# Side-chain requirements for a nanobody against a thioredoxin-like protein

A protein surface that mixes charged, polar and nonpolar groups poses a problem of compensation: a binder must cover the nonpolar parts while replacing the hydrogen bonds that polar groups lose when water is displaced. The target here, a thioredoxin-like protein from Gammaproteobacteria, presents such a mixture on a largely helical site.

Target sequence: MPHWQRNWHCNLHQVGRNEEALELLFGHLRKDLTAADGQTRKTFQEILAALGTGDALASKYRRQLYALLY

Starting nanobody: EVQLVESGGGLVQPGGSLRLSCAASGRTASSLNMGWFRQAPGQEREFVALISPSGGSTDYSDSAKGRFTISRDNAKNTVYLQMNSLKPEDTGVYFCAADKNGAFIPDYWGQGTQVTVSS

All structures and binding effects are computed rather than measured, and may be mistaken. Residues are numbered sequentially along each chain, without an antibody numbering scheme.

In the starting model, the binder's CDR3 lies against target helix residues Q45, L48, L65 and Y66, while framework residues F37, F47 and W109 cover target Y66 and Y70. CDR1 and CDR2 meet target loop residue T53, and CDR2 also reaches target R62 and R63. Each design is made from, and compared with, the best so far, called the reference.

## CDR2 and the target's arginines

S57T/D59L ranks far worse than the starting design. In the reference, binder S57 rests against target T53, while binder D59 hydrogen-bonds to target S59 and forms salt bridges with target R62 and R63. The variant has no reliable binding pose. Leucine cannot replace the carboxylate's polar interactions, which is a plausible cause, although the added methyl group at position 57 may also contribute.

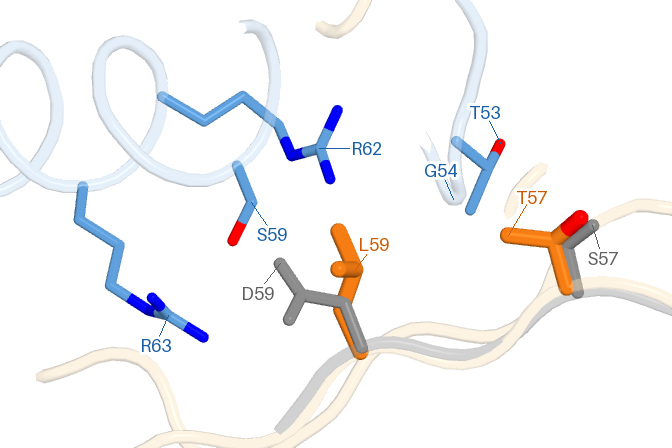
S57T/D59L is overlaid on the reference pose near target T53, S59, R62 and R63, with old side chains gray, new ones orange and target residues blue. Throughout, dashed lines are the polar contacts of just the one model drawn; the text goes by what most predictions agree on, which may be fewer bonds.

L50D/G102L is predicted to be strongly deleterious. Binder L50 originally lies against target T53 and R62, and G102 in CDR3 grazes target A49. The mutated nanobody cannot be placed with confidence. An aspartate near an arginine might seem attractive, but partly burying a charge is costly, and leucine may not fit where the loop has a glycine.

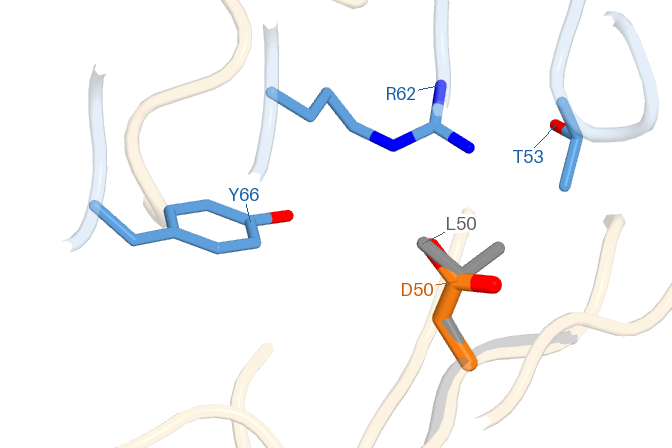
L50D is superimposed on the reference pose beside target T53, R62 and Y66.

## The target loop and the tyrosine patch

The S57E/P106L design ranks worse than the reference. Binder E57 keeps the contact with target T53 and adds hydrogen bonds to the backbone of T53 and G54. Binder L106 retains proline's packing against target Y70, adds a backbone hydrogen bond to it and reaches target Y66.

Elsewhere, binder A103 trades its packing against target Q45 and L48 for a backbone hydrogen bond to Q45. Binder F104 loses its backbone bond to target Y66 and meets target A49, while binder D59 gains packing against target S59. The rearrangement of CDR3 may cost more than the new contacts return.

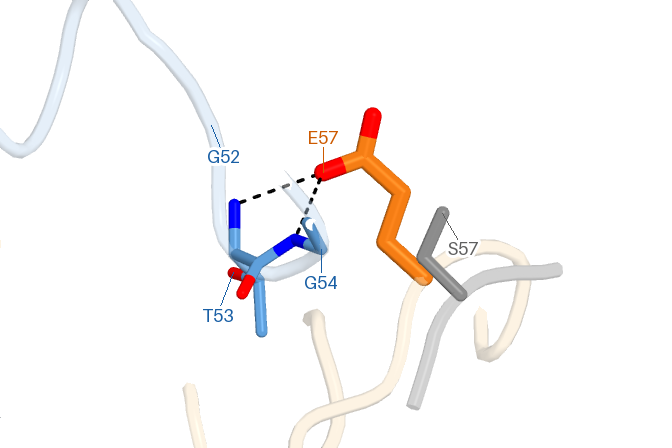
S57E is shown with target G52, T53 and G54.

N33Y/I105L is predicted to be deleterious. In CDR1, N33 hydrogen-bonds to target T53, whereas the tyrosine only brushes it. In CDR3, L105 touches the same target residues as isoleucine: Q45, L65 and Y66. Tyrosine's bulk or leucine's different branching could be responsible, and the contacts do not distinguish between them.

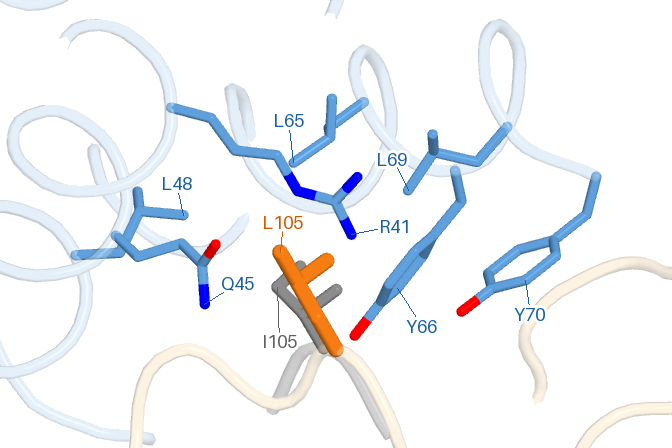
I105L appears among target residues including Q45, L65 and Y66.

## CDR3 against the helices

With N101Y/F104I, the nanobody ranks far worse. Binder N101 makes only marginal contact with target Q45 and A49 in the reference, and F104 bonds through its backbone to target Y66. No dependable pose emerges for the variant. Isoleucine could in principle keep a backbone bond, so any effect at position 104 may be indirect, perhaps through the shape of the loop.

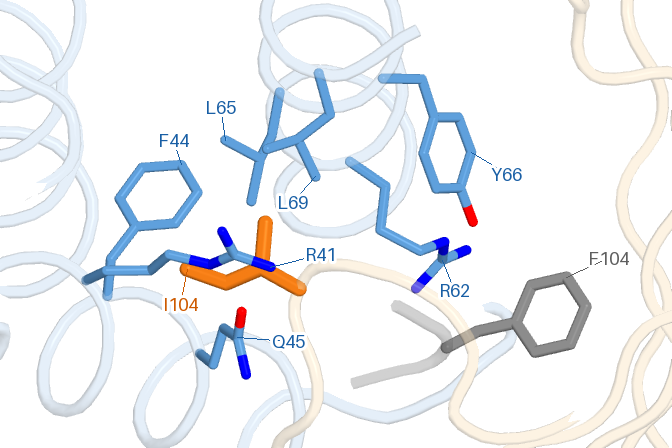
F104I is laid onto the reference pose near target Q45, R62, L65 and Y66.

A103V/P106G is predicted to be highly deleterious. Binder A103 normally fits against target Q45 and L48, and P106 against target Y70, but the variant's placement is uncertain. Valine adds branching where a methyl group already makes contact, while glycine removes both proline's ring and its restraint on the backbone. Either crowding or flexibility could unsettle CDR3.

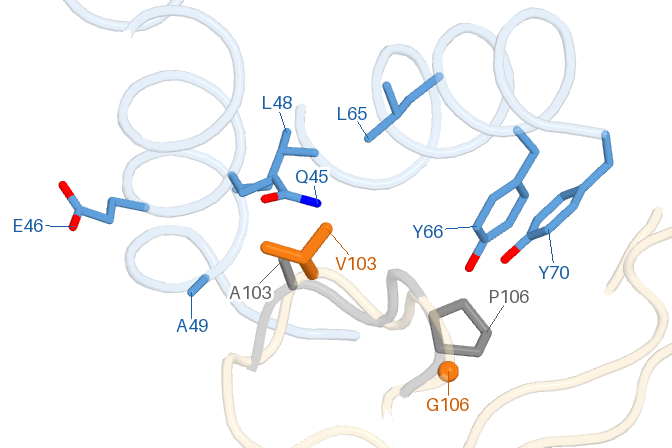
A103V/P106G is shown with target Q45, L48, Y66 and Y70.

A103Y/F104L ranks far below the reference. The packing of binder A103 against target Q45 and L48, and the backbone bond from binder F104 to target Y66, give way to an unreliable model. Tyrosine offers much more surface than alanine, but that helps only if there is room, and the target helix may leave little.

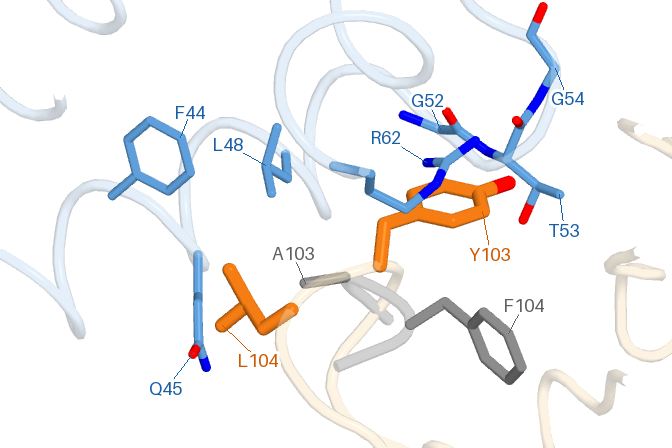
A103Y/F104L is overlaid on the reference pose near target Q45, L48, T53 and R62.

## CDR2 beside the target loop

L50T/S52N is predicted to be beneficial and becomes the new reference. Binder L50 had packed against target T53 and R62, and binder S52 against T53; their replacements only skim these partners. Binder N33 loses its hydrogen bond to T53, while binder S57 exchanges its T53 packing for a hydrogen bond to the backbone of target G54.

One reading is that CDR2 settles differently against the target loop, allowing the serine hydroxyl to reach the main chain. Neither mutation can be credited alone, and both are carried forward.

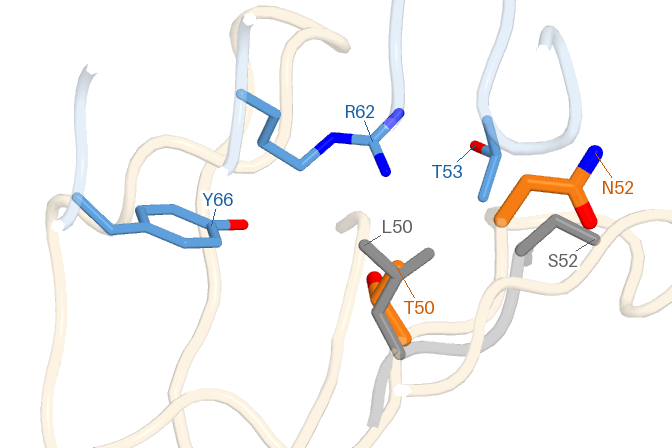
L50T/S52N is shown beside target T53, R62 and Y66.

S57I/G102T ranks far worse than this new reference. The binder had held the backbone of target G54 through S57 and lightly touched target A49 through G102; it now lacks a trustworthy pose. Isoleucine has no hydroxyl to continue the hydrogen bond, and threonine may disfavor a backbone conformation open to glycine.

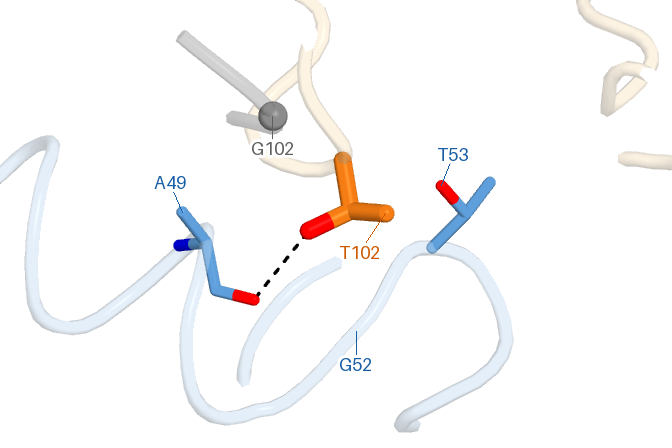
G102T appears with target A49, G52 and T53.

The pair N52S/S57H is predicted to be strongly deleterious. Restoring serine at binder position 52 brings back its packing against target T53, and the hydrogen bond from binder N33 to T53 also returns. Binder H57, however, merely grazes target G54, where serine had formed a hydrogen bond. This suggests that the bond to G54, or a small residue at position 57, matters more than the recovered T53 contacts.

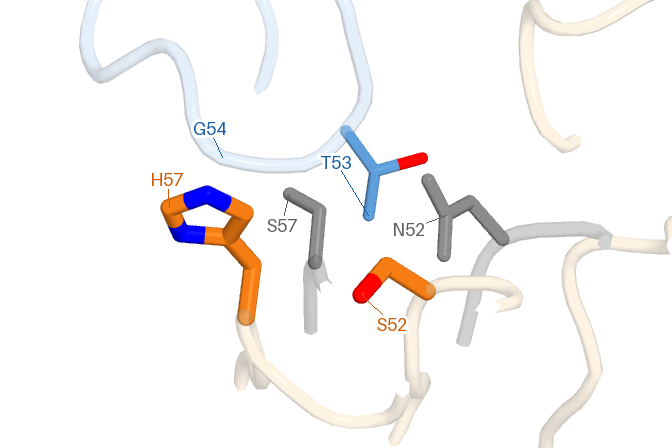
N52S/S57H is shown against target T53 and G54.

For S57H/D59Q, the ranking is far worse. In the reference, binder S57 bonds to target G54 and binder D59 engages target S59, R62 and R63; the variant cannot be positioned reliably. Glutamine can form hydrogen bonds but, like the earlier leucine, cannot form salt bridges. A need for negative charge would fit both results, though histidine at position 57 could also explain this one.

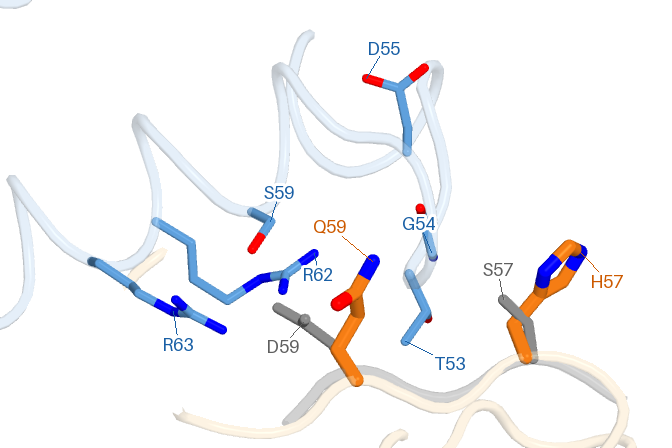
S57H/D59Q is superimposed on the reference pose near target G54, S59, R62 and R63.

## CDR3 and the neighboring loops

S57T/F104V is predicted to be highly deleterious. Both original binder residues make hydrogen bonds, S57 to the backbone of target G54 and F104 through its own backbone to target Y66. Neither bond can be assessed in the variant's uncertain pose. Threonine preserves a hydroxyl, so the cause may lie in its extra methyl group or in the loss of the aromatic ring at position 104.

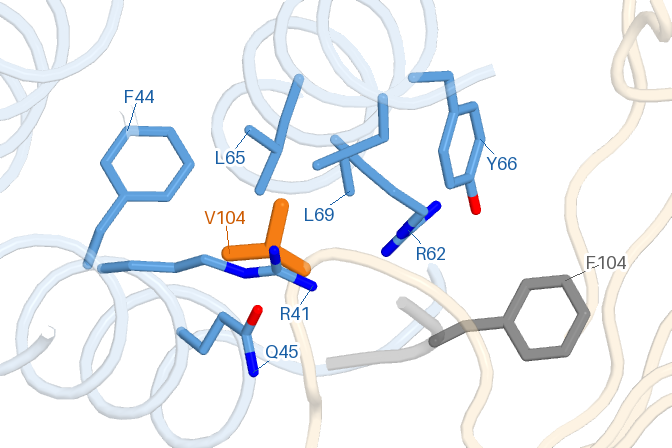
F104V is laid onto the reference pose among target Q45, R62, L65 and Y66.

N33S/D107T ranks better, and both mutations join the reference. Binder N33 has only a glancing contact with target T53 at this stage, and S33 has no persistent target contact. Neither aspartate nor threonine at binder position 107 touches the target steadily. The contacts therefore do not explain the gain; an effect on loop conformation or overall charge is possible.

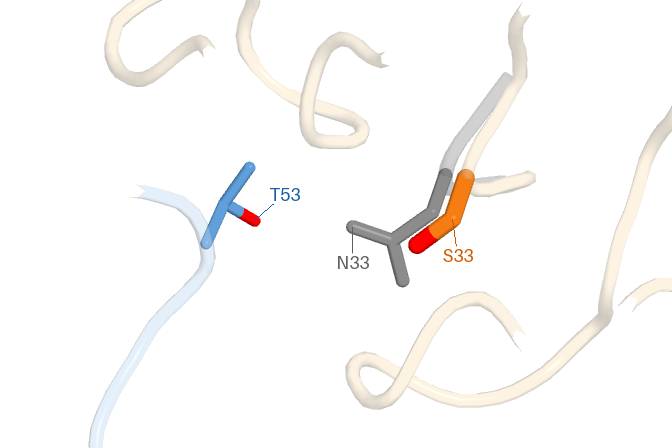
N33S is shown near target T53.

F104V/I105K ranks far worse than the updated reference. Binder I105 had nestled against target Q45, L65 and Y66, next to the backbone bond made by binder F104. The variant yields no credible pose. Lysine would bring a charge into a largely nonpolar contact, but F104V also appears in an earlier design that ranks far worse, so the loss cannot be assigned to lysine alone.

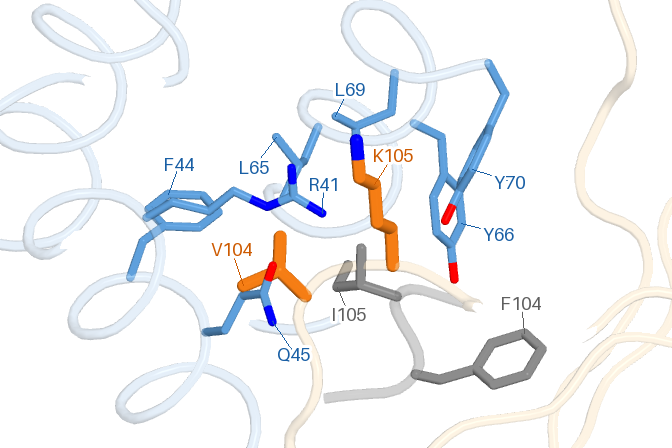
F104V/I105K is overlaid on the reference pose near target R41, Q45, L65 and Y66.

The prediction for S57D/A103T is strongly deleterious. Binder S57 had bonded to the backbone of target G54, and A103 had fitted against target Q45 and L48; the new arrangement is unresolved. Aspartate cannot ordinarily donate a hydrogen bond as serine does. Threonine, like valine and tyrosine before it, enlarges position 103, again consistent with limited space against the helix.

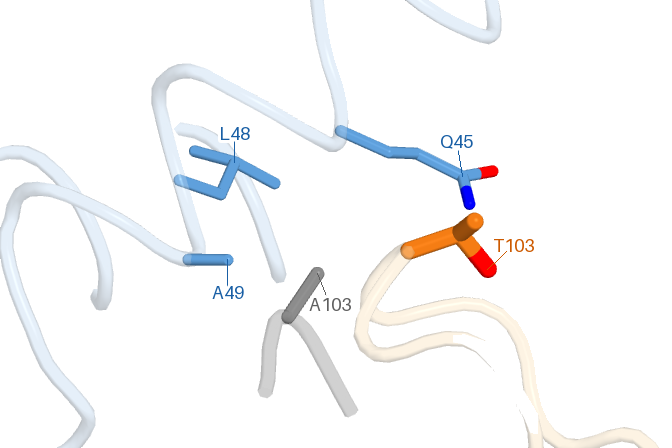
A103T appears beside target Q45, L48 and A49.

T58A/F104L ranks far worse. Binder T58 sits at the margin of target T53 and G54, whereas F104 supplies the backbone bond to target Y66. The variant has no well-defined placement. Since T58 makes so little contact, loss of the phenylalanine ring is the likelier cause, although a structural role for the threonine is not excluded.

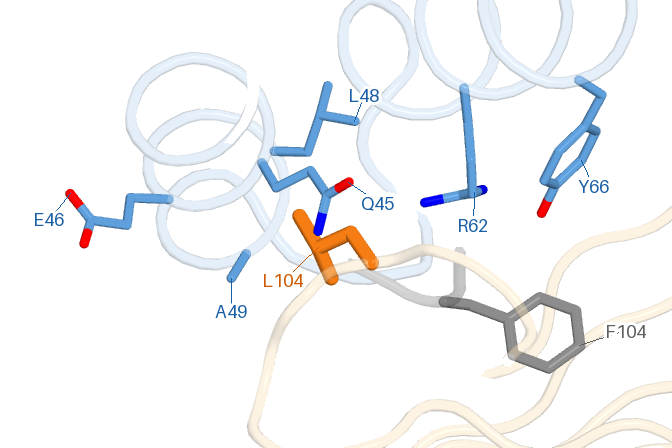
F104L is superimposed on the reference pose near target Q45, L48, R62 and Y66.

## The interface as a whole

The best design carries N33S/L50T/S52N/D107T. It ranks far better than the starting nanobody, and its interface is predicted with confidence.

Final sequence: EVQLVESGGGLVQPGGSLRLSCAASGRTASSLSMGWFRQAPGQEREFVATINPSGGSTDYSDSAKGRFTISRDNAKNTVYLQMNSLKPEDTGVYFCAADKNGAFIPTYWGQGTQVTVSS

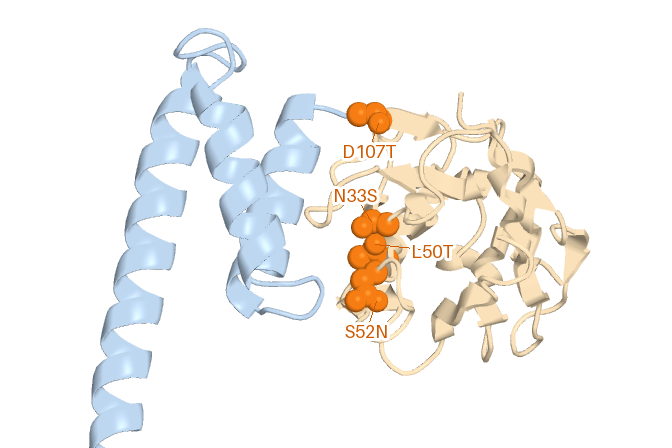
The final complex is shown with the target pale blue, the binder pale orange and the side chains that differ from the start as orange spheres.

The predictions favor keeping a nonpolar surface over the target's helices and tyrosines. Binder F37, F47 and W109 provide aromatic cover for target Y66 and Y70, and binder P106 both packs against Y70 and bonds to it through the backbone. CDR3 appears to need a small alanine at 103 against target Q45 and L48, phenylalanine at 104 with its backbone bond to target Y66, and isoleucine at 105 against target Q45, L65 and Y66.

On the polar side, the models favor serine at binder position 57, bonded to the backbone of target G54, and aspartate at 59. In the final model, that aspartate touches target T53, hydrogen-bonds to target S59 and pairs with target R62, while the backbone of binder Y60 bonds to target R63. Compact, uncharged polar residues are favored at binder positions 33, 50, 52 and 107, where they make little or no direct contact.

The changes to avoid, by these predictions, are enlarging binder positions 57, 102 or 103, replacing F104 with an aliphatic residue, and removing the charge at 59. Because every design changes two residues at once, each of these preferences remains an inference from paired mutations.